Shaping a minibinder against a death-on-curing family protein

Our target is a death-on-curing family protein from Synechococcales, or possibly one domain of it: MRIAPGTLILPGPFEIARVHAATINKHGGLQVTPDPRRIETALEEVLTFHTFRPEADIALLAAVVAYAFAKGHPLPDGNKRVAFFSVKMVLRANGFEWKPRHEEAEQRLWQIAETSPAQRDQMLEELSIWIRQSCTPLSS

We start from this 79-residue helical minibinder: MTERKKELLREVLKDLGFDEEVVENLESMADELEEYIEEGKSDKELFKRFAFWASGNPSEEFKEVWKEFKKKLLEILKQ

Co-folded model of the target and the binder:
């Protein structure tokens, strides 16, 4: 799942905001518009990570996406679900379909939220292994 | 779960007022919900799985949404 620096495709902050709005429906969730700048900052963390780790594959970069939203909490609500959808979006944009079991995904998202900063690198490694095992190349 | 049953489930979710992204995601977990029902998982456990993905922070009104969804899901699974 190797990717060259500068070829990583990420969703924009408005695409993330749209996914957030879809997950905050009439049946629950805080009805507060996210700040696009906080979303942009979360996405910049992924780009910065890839700059310092140019050998990182798409699964590890997707793990950074999950961590940025589920732990970093750039959104007022729905950060775990948006982390999930953002990983799907990033993997799809970069040529992969990601269909993990929802039970596993829920468990992983809670584990990210509970991670201490000292455990970040270990969490990213574990997430990348799981994502890599849950991906398939997109069929054209 | 068959493609026809998944189509019926999509219509139930749309009728309950979920946005398309949520409908698509809840449909994709339909096989897992079927497994849990076959395994005899409690209503509380099924609700917990559904609520996490459907709402995140469910309102009191959401319990009625769950009851209607579960009723329709069970009807679909019997076909």

The binder lays its second and third helices across the target. From the third, Phe52 and Trp53 rest among target side chains including Phe84, Leu109 and Trp110. The second runs past target Phe85, Arg101 and His102, while the binder's first and fourth helices and nearby loops gather around target His27.

All structures here are predictions, and every verdict on binding is computed from them, not measured. We compare each variant with the parent sequence, meaning the best design so far.

We begin by swapping binder Phe52 to Leu. The phenylalanine lies against target Lys80, Glu106, Leu109 and Trp110. This swap seems to diminish predicted affinity sharply, and no reliable complex emerges. Leucine is still hydrophobic, so the site probably needs the size or flat face of the ring.

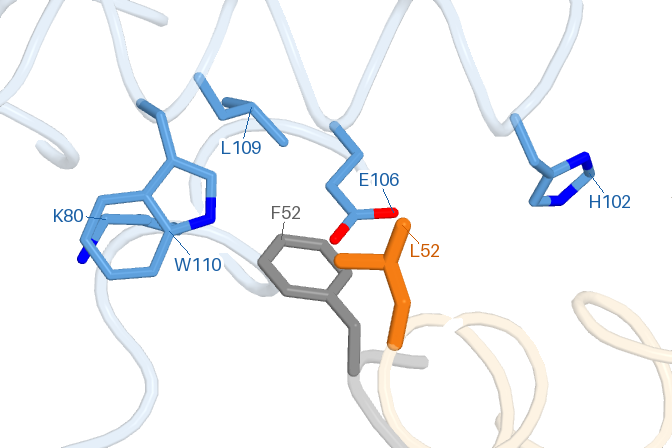
Phe52 to Leu, overlaid on the parent's pose near target Lys80, His102, Glu106, Leu109 and Trp110, with the old side chain gray, the new one orange and target residues blue. Only one of the repeated predictions is pictured each time, with dashes for its possible hydrogen bonds; a bond that most other predictions lack is treated as absent in the text.

Next come binder Asp19 to Arg, in a loop touching target Ala22, and Phe52 to Tyr, in the same pocket as before. Applied to this binder, the pair is predicted to be highly detrimental to binding. The model cannot place the binder with confidence. Tyrosine's hydroxyl may crowd the pocket, but the charge reversal could also be responsible.

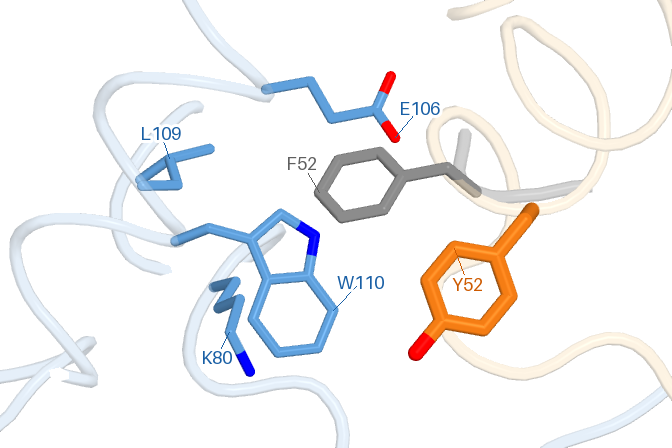
Phe52 to Tyr, overlaid on the parent's pose beside target Lys80, Glu106, Leu109 and Trp110.

Binder Asn25 touches target Phe85 and hydrogen-bonds to target His102, which binder Met29 also contacts. If we introduce Asn25 to Ala and Met29 to Ala, what we see is much looser predicted binding, with no dependable pose. Trimming both side chains presumably removes polar and nonpolar support from the histidine at once.

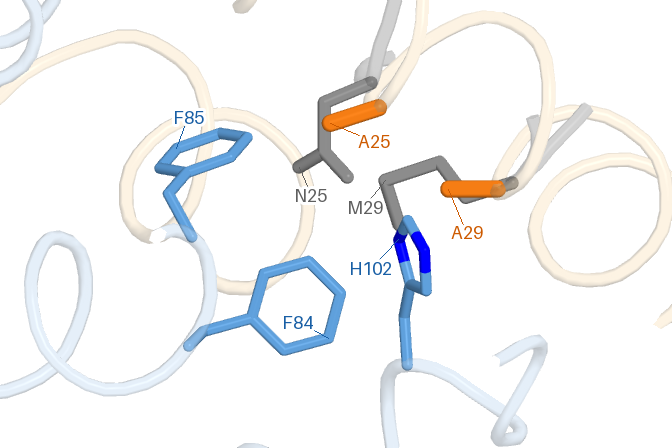
Asn25 to Ala and Met29 to Ala, with target Phe84, Phe85 and His102.

Now take binder Ser55 to Ala. The serine hydrogen-bonds to the backbone of target His27, and a backbone hydrogen bond links it to target Arg81. With this swap, computed affinity rises. Alanine keeps the Arg81 bond and nestles against His27, suggesting that a small nonpolar group, which also favors a helix, suits this spot better than a hydroxyl. Ala55 enters the parent sequence.

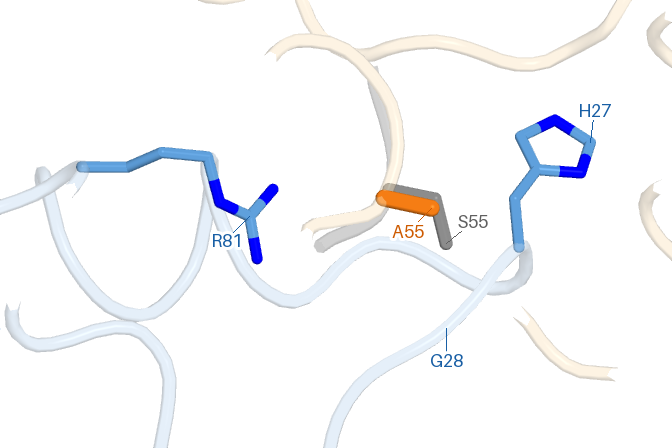
Ser55 to Ala, with target His27, Gly28 and Arg81.

Binder Glu32 forms a salt bridge with target Arg101 and hydrogen bonds with target His102 and the backbone there and at Glu103; binder Val65 touches target His27. Swapping Glu32 to Trp and Val65 to Ser seems to cut predicted affinity severely, leaving the pose uncertain. Tryptophan cannot reproduce that polar network, though the smaller, polar serine may contribute too.

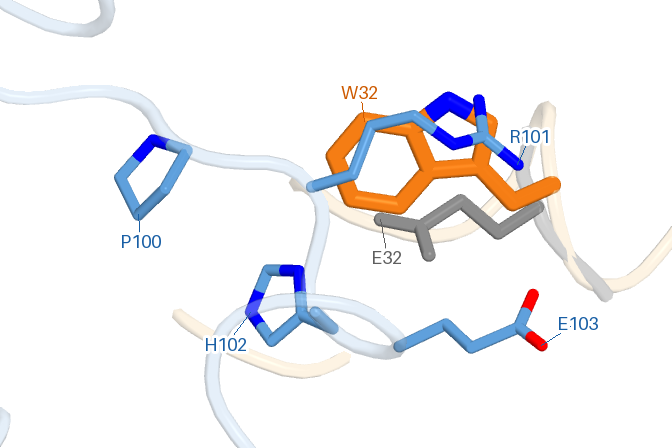
Glu32 to Trp, overlaid on the parent's pose near target Pro100, Arg101, His102 and Glu103.

Consider binder Glu32 to Gln alone, facing the same target Arg101 to Glu103 stretch. This swap is predicted to be very damaging to binding, and no trustworthy complex results. Glutamine has nearly the same shape but no charge, so the carboxylate appears to matter: it can both pair with arginine and accept hydrogen bonds at either oxygen.

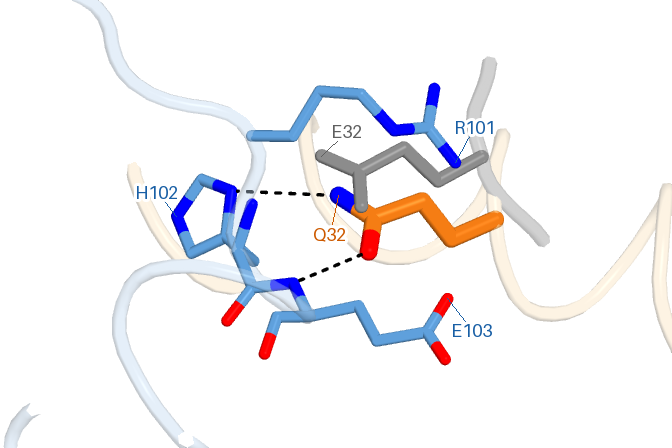
Glu32 to Gln, with target Arg101, His102 and Glu103.

If we swap binder Met29 to Leu, where the methionine leans on target His102, we see tighter predicted binding. Leucine touches the same histidine, so the contacts do not explain the gain; a less flexible side chain may simply cost less to hold still. We carry Leu29 forward.

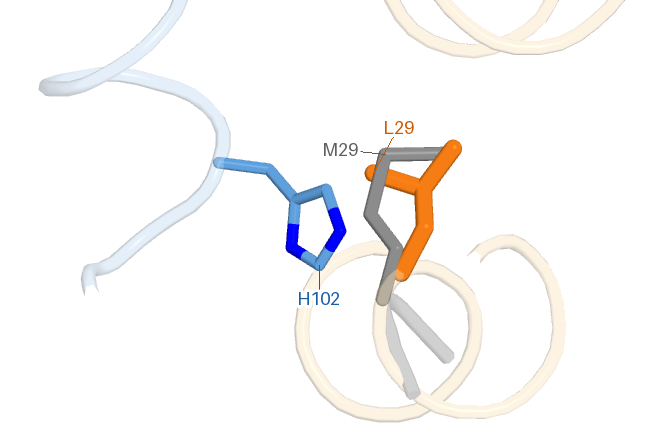
Met29 to Leu, with target His102.

The next variant combines binder Asn25 to Asp with Ala55 back to Ser. Asn25 touches target Phe84 and Phe85 and bonds to target His102, while Ala55 has its backbone bond with target Arg81. With these swaps, modelled affinity falls. Aspartate keeps the aromatic contacts and a hydrogen bond to His102 but loses the one involving backbone. A charge beside phenylalanines may be costly, and restoring serine undoes an earlier gain.

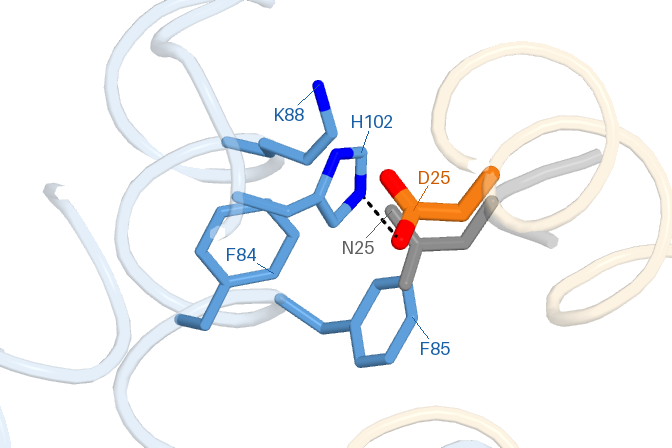
Asn25 to Asp, with target Phe84, Phe85, Lys88 and His102.

Binder Leu29 and Phe62 contact target His102 and His27, respectively. Leu29 to Ile together with Phe62 to His seems to diminish predicted affinity greatly, and the binder finds no convincing position. Isoleucine branches close to the backbone and histidine is more polar than phenylalanine, so either could upset the packing.

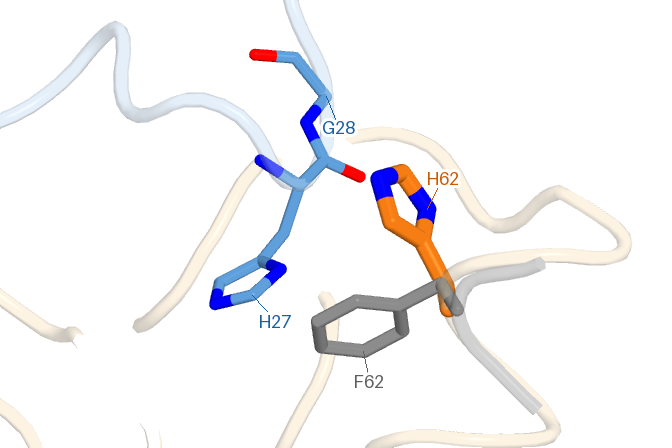
Phe62 to His, overlaid on the parent's pose near target His27 and Gly28.

We now swap binder Glu32 to Asn, where the glutamate touches target Arg101 and hydrogen-bonds to target His102. Applied to this binder, the change is predicted to be strongly detrimental, with no credible docking arrangement. Asparagine is shorter as well as neutral, and like glutamine it points to a need for negative charge here.

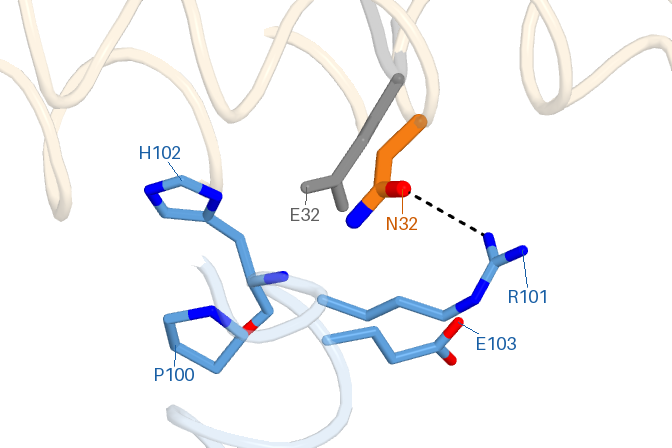
Glu32 to Asn, with target Pro100, Arg101, His102 and Glu103.

Binder Phe18 rests on target Asn25 and His27, and binder Ala55 bonds to target Arg81. If we introduce Phe18 to Leu and Ala55 to Gly, we get looser predicted binding. The binder shifts: Leu18 meets target Thr23 and Ile24, Gly55 only grazes the surface, and binder Leu16 and Phe62 let go of target His27. Despite new contacts elsewhere, the smaller residues apparently cannot hold the original arrangement around that histidine.

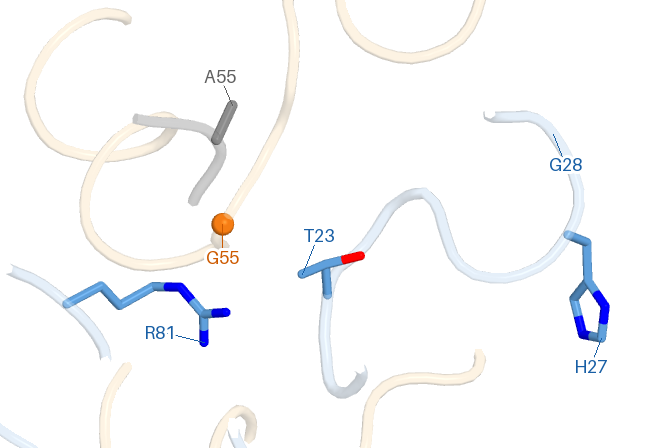
Ala55 to Gly, with target Thr23, His27, Gly28 and Arg81.

Next we pair binder Phe18 to His, beside target Asn25 and His27, with Glu35 to Val, at a salt bridge to target Arg101. With this pair, computed affinity falls steeply and the pose is unresolved. Valine cannot form the salt bridge and histidine offers a less greasy ring, but we cannot separate their effects.

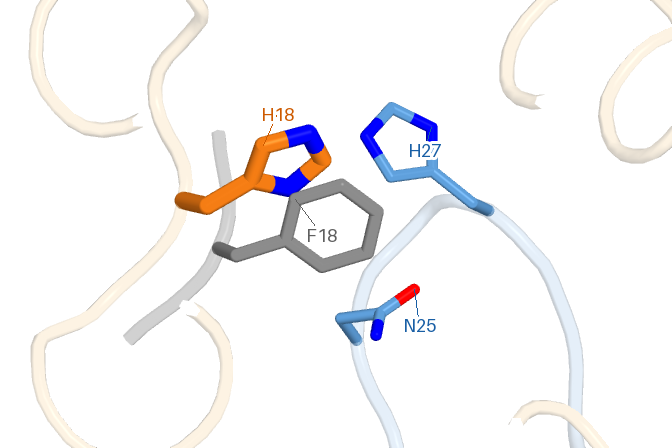
Phe18 to His, overlaid on the parent's pose near target Asn25 and His27.

Binder Asn25 to Asp returns, by target Phe84, Phe85 and His102, now with Tyr36 to Ile, where the tyrosine hydrogen-bonds to target Glu103. The pair seems to diminish predicted affinity. Asp25 again lacks the backbone bond, Ile36 makes no lasting contact, and binder Arg49 loses its salt bridge to target Glu106 while nearing the like-charged target Arg101. Both aspartate variants lose ground, which casts suspicion on it without isolating it.

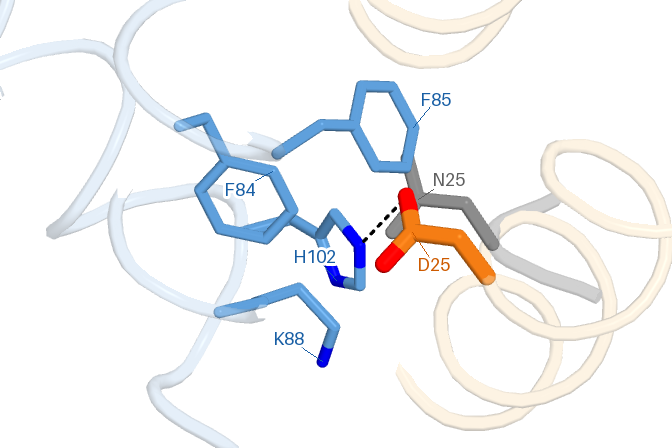
Asn25 to Asp, with target Phe84, Phe85, Lys88 and His102.

Binder Asp19 touches target Ala22, while in the parent sequence binder Glu21 only brushes target Arg18, Ala22 and Phe85. Applied to this binder, Asp19 to Glu with Glu21 to Ile is predicted to be beneficial. Glu19 keeps the Ala22 contact, and Ile21 settles against target Val19 and Phe85. Matching a hydrophobic patch is a plausible reason, though neither swap is tested alone. Both join the parent sequence.

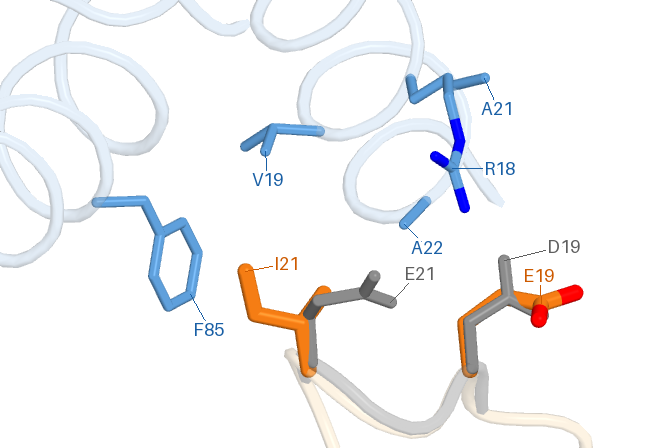
Glu21 to Ile and Asp19 to Glu, with target Arg18, Val19, Ala21, Ala22 and Phe85.

If we swap binder Val65 to Ile, where valine touches target His27, we see essentially steady predicted binding. Isoleucine keeps that contact. Binder Ser59 and Glu61 gain packing against the histidine while Leu16 and Phe18 lose their contacts with it, so the changes may cancel. The parent sequence keeps valine.

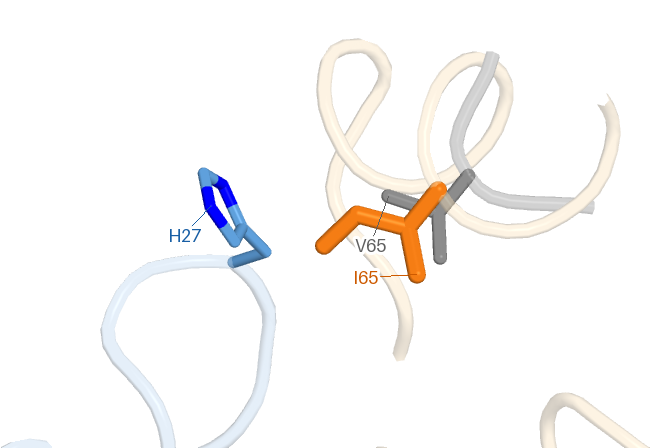
Val65 to Ile, with target His27.

Binder Ser28 now scarcely reaches target His102, and binder Asn57 skims target His27, Gly28 and Gly29. With Ser28 to Glu and Asn57 to Gly, modelled affinity rises. Glu28 forms salt bridges with target Lys88 and Lys99, while Gly57 has no persistent contact. Binder Ala55 and Ser59 lose their hydrogen bonds to target Arg81 and His27. The new charge pairing likely outweighs those losses, although glycine may also ease the loop. We keep both swaps.

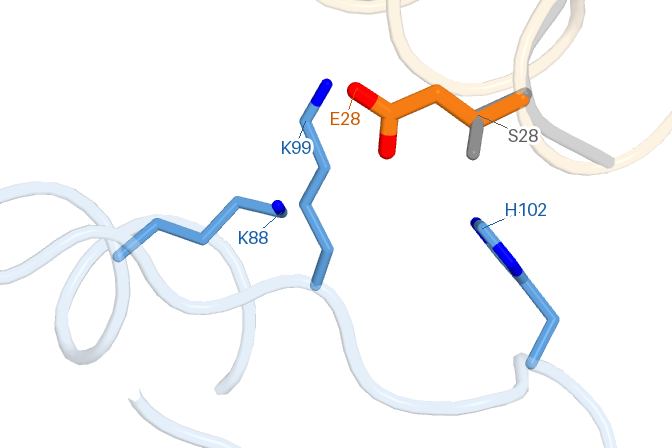
Ser28 to Glu, with target Lys88, Lys99 and His102.

Binder Trp53 spreads across target Arg81, Phe84, His102, Ala105, Glu106 and Leu109, and binder Asn25 bonds to target His102. Trp53 to Leu with Asn25 to Ser seems to diminish predicted affinity heavily. Leu53 still meets Arg81, Phe84 and His102 but misses the rest, and Ser25 retains only target Phe85. Binder Glu32 also loses its salt bridge, and Phe52 leaves target Trp110. Shrinking both side chains probably loosens the center of the interface.

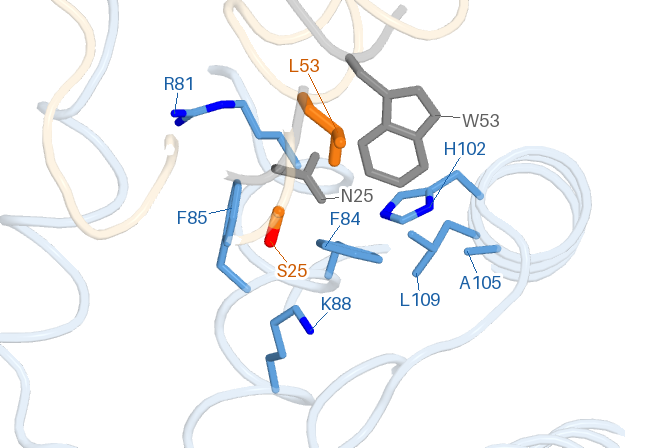
Trp53 to Leu and Asn25 to Ser, with target Arg81, Phe84, Phe85, Lys88, His102, Ala105 and Leu109.

Now we swap binder Ile21 to Met, against target Val19 and Phe85, and Phe52 to His, in the pocket by target Leu109 and Trp110. The combination is predicted to be deeply detrimental to binding, and yields no well-defined complex. A smaller, polar ring plausibly fits that pocket poorly, though methionine may share the blame.

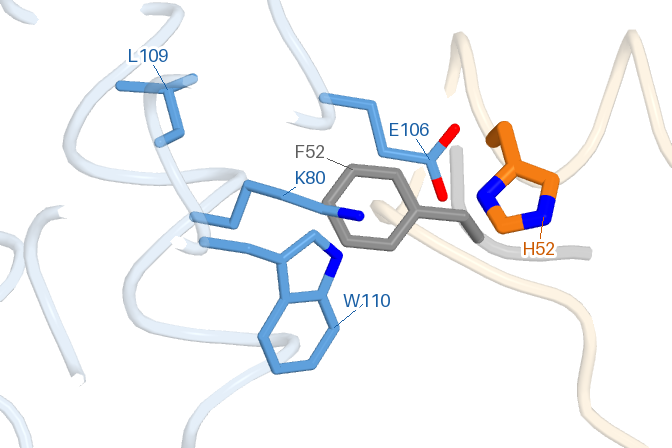
Phe52 to His, with target Lys80, Glu106, Leu109 and Trp110.

Binder Leu16 shares a backbone hydrogen bond with target His27, and binder Leu29 sits against target His102. If we introduce Leu16 to Phe and Leu29 to Trp, we see looser predicted binding. Phe16 makes only glancing contact with target Lys26 and His27. Trp29 stays on His102, but binder Phe52 parts from target Leu109 and Trp110, and binder Glu32 nears the like-charged target Glu103. The added bulk may push the binder out of register.

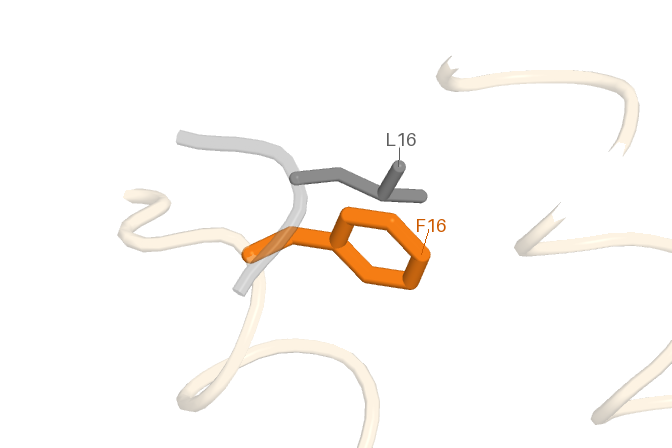
Leu16 to Phe, with no target residue near enough to be drawn.

The best design overall carries Asp19 to Glu, Glu21 to Ile, Ser28 to Glu, Met29 to Leu, Ser55 to Ala and Asn57 to Gly. It has a confidently modelled interface and is predicted to bind far better than the starting design. Its sequence is: MTERKKELLREVLKDLGFEEIVVENLEELADELEEYIEEGKSDKELFKRFAFWAAGGPSEEFKEVWKEFKKKLLEILKQ

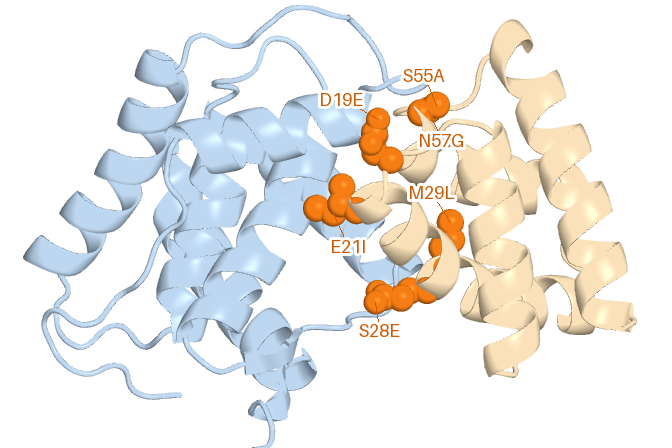
The final complex, with the target pale blue, the binder pale orange and the side chains that differ from the start as orange spheres.

So what does this target want? The predictions favor an aromatic center, with binder Phe52 against target Leu109 and Trp110, and binder Trp53 across target Phe84 and its neighbors. Around target His102 they favor the binder's charged Glu32, neutral Asn25 and medium-sized hydrophobic Leu29. They also favor binder acids facing target bases, Glu28 toward Lys88 and Lys99 and Glu35 toward Arg101, along with hydrophobic Ile21 on target Val19 and Phe85. Near target His27, the preferred binder keeps Phe18 and Phe62 and has a small, nonpolar Ala55.

The clearest things to avoid, by these predictions, are removing the charge at binder position 32 and replacing the ring at 52 with leucine. Variants with smaller side chains at 25 and 53, aspartate at 25, more polar rings at 18, 52 or 62, or extra bulk at 16 and 29 are also disfavored, but those swaps come in pairs, so their individual costs remain uncertain.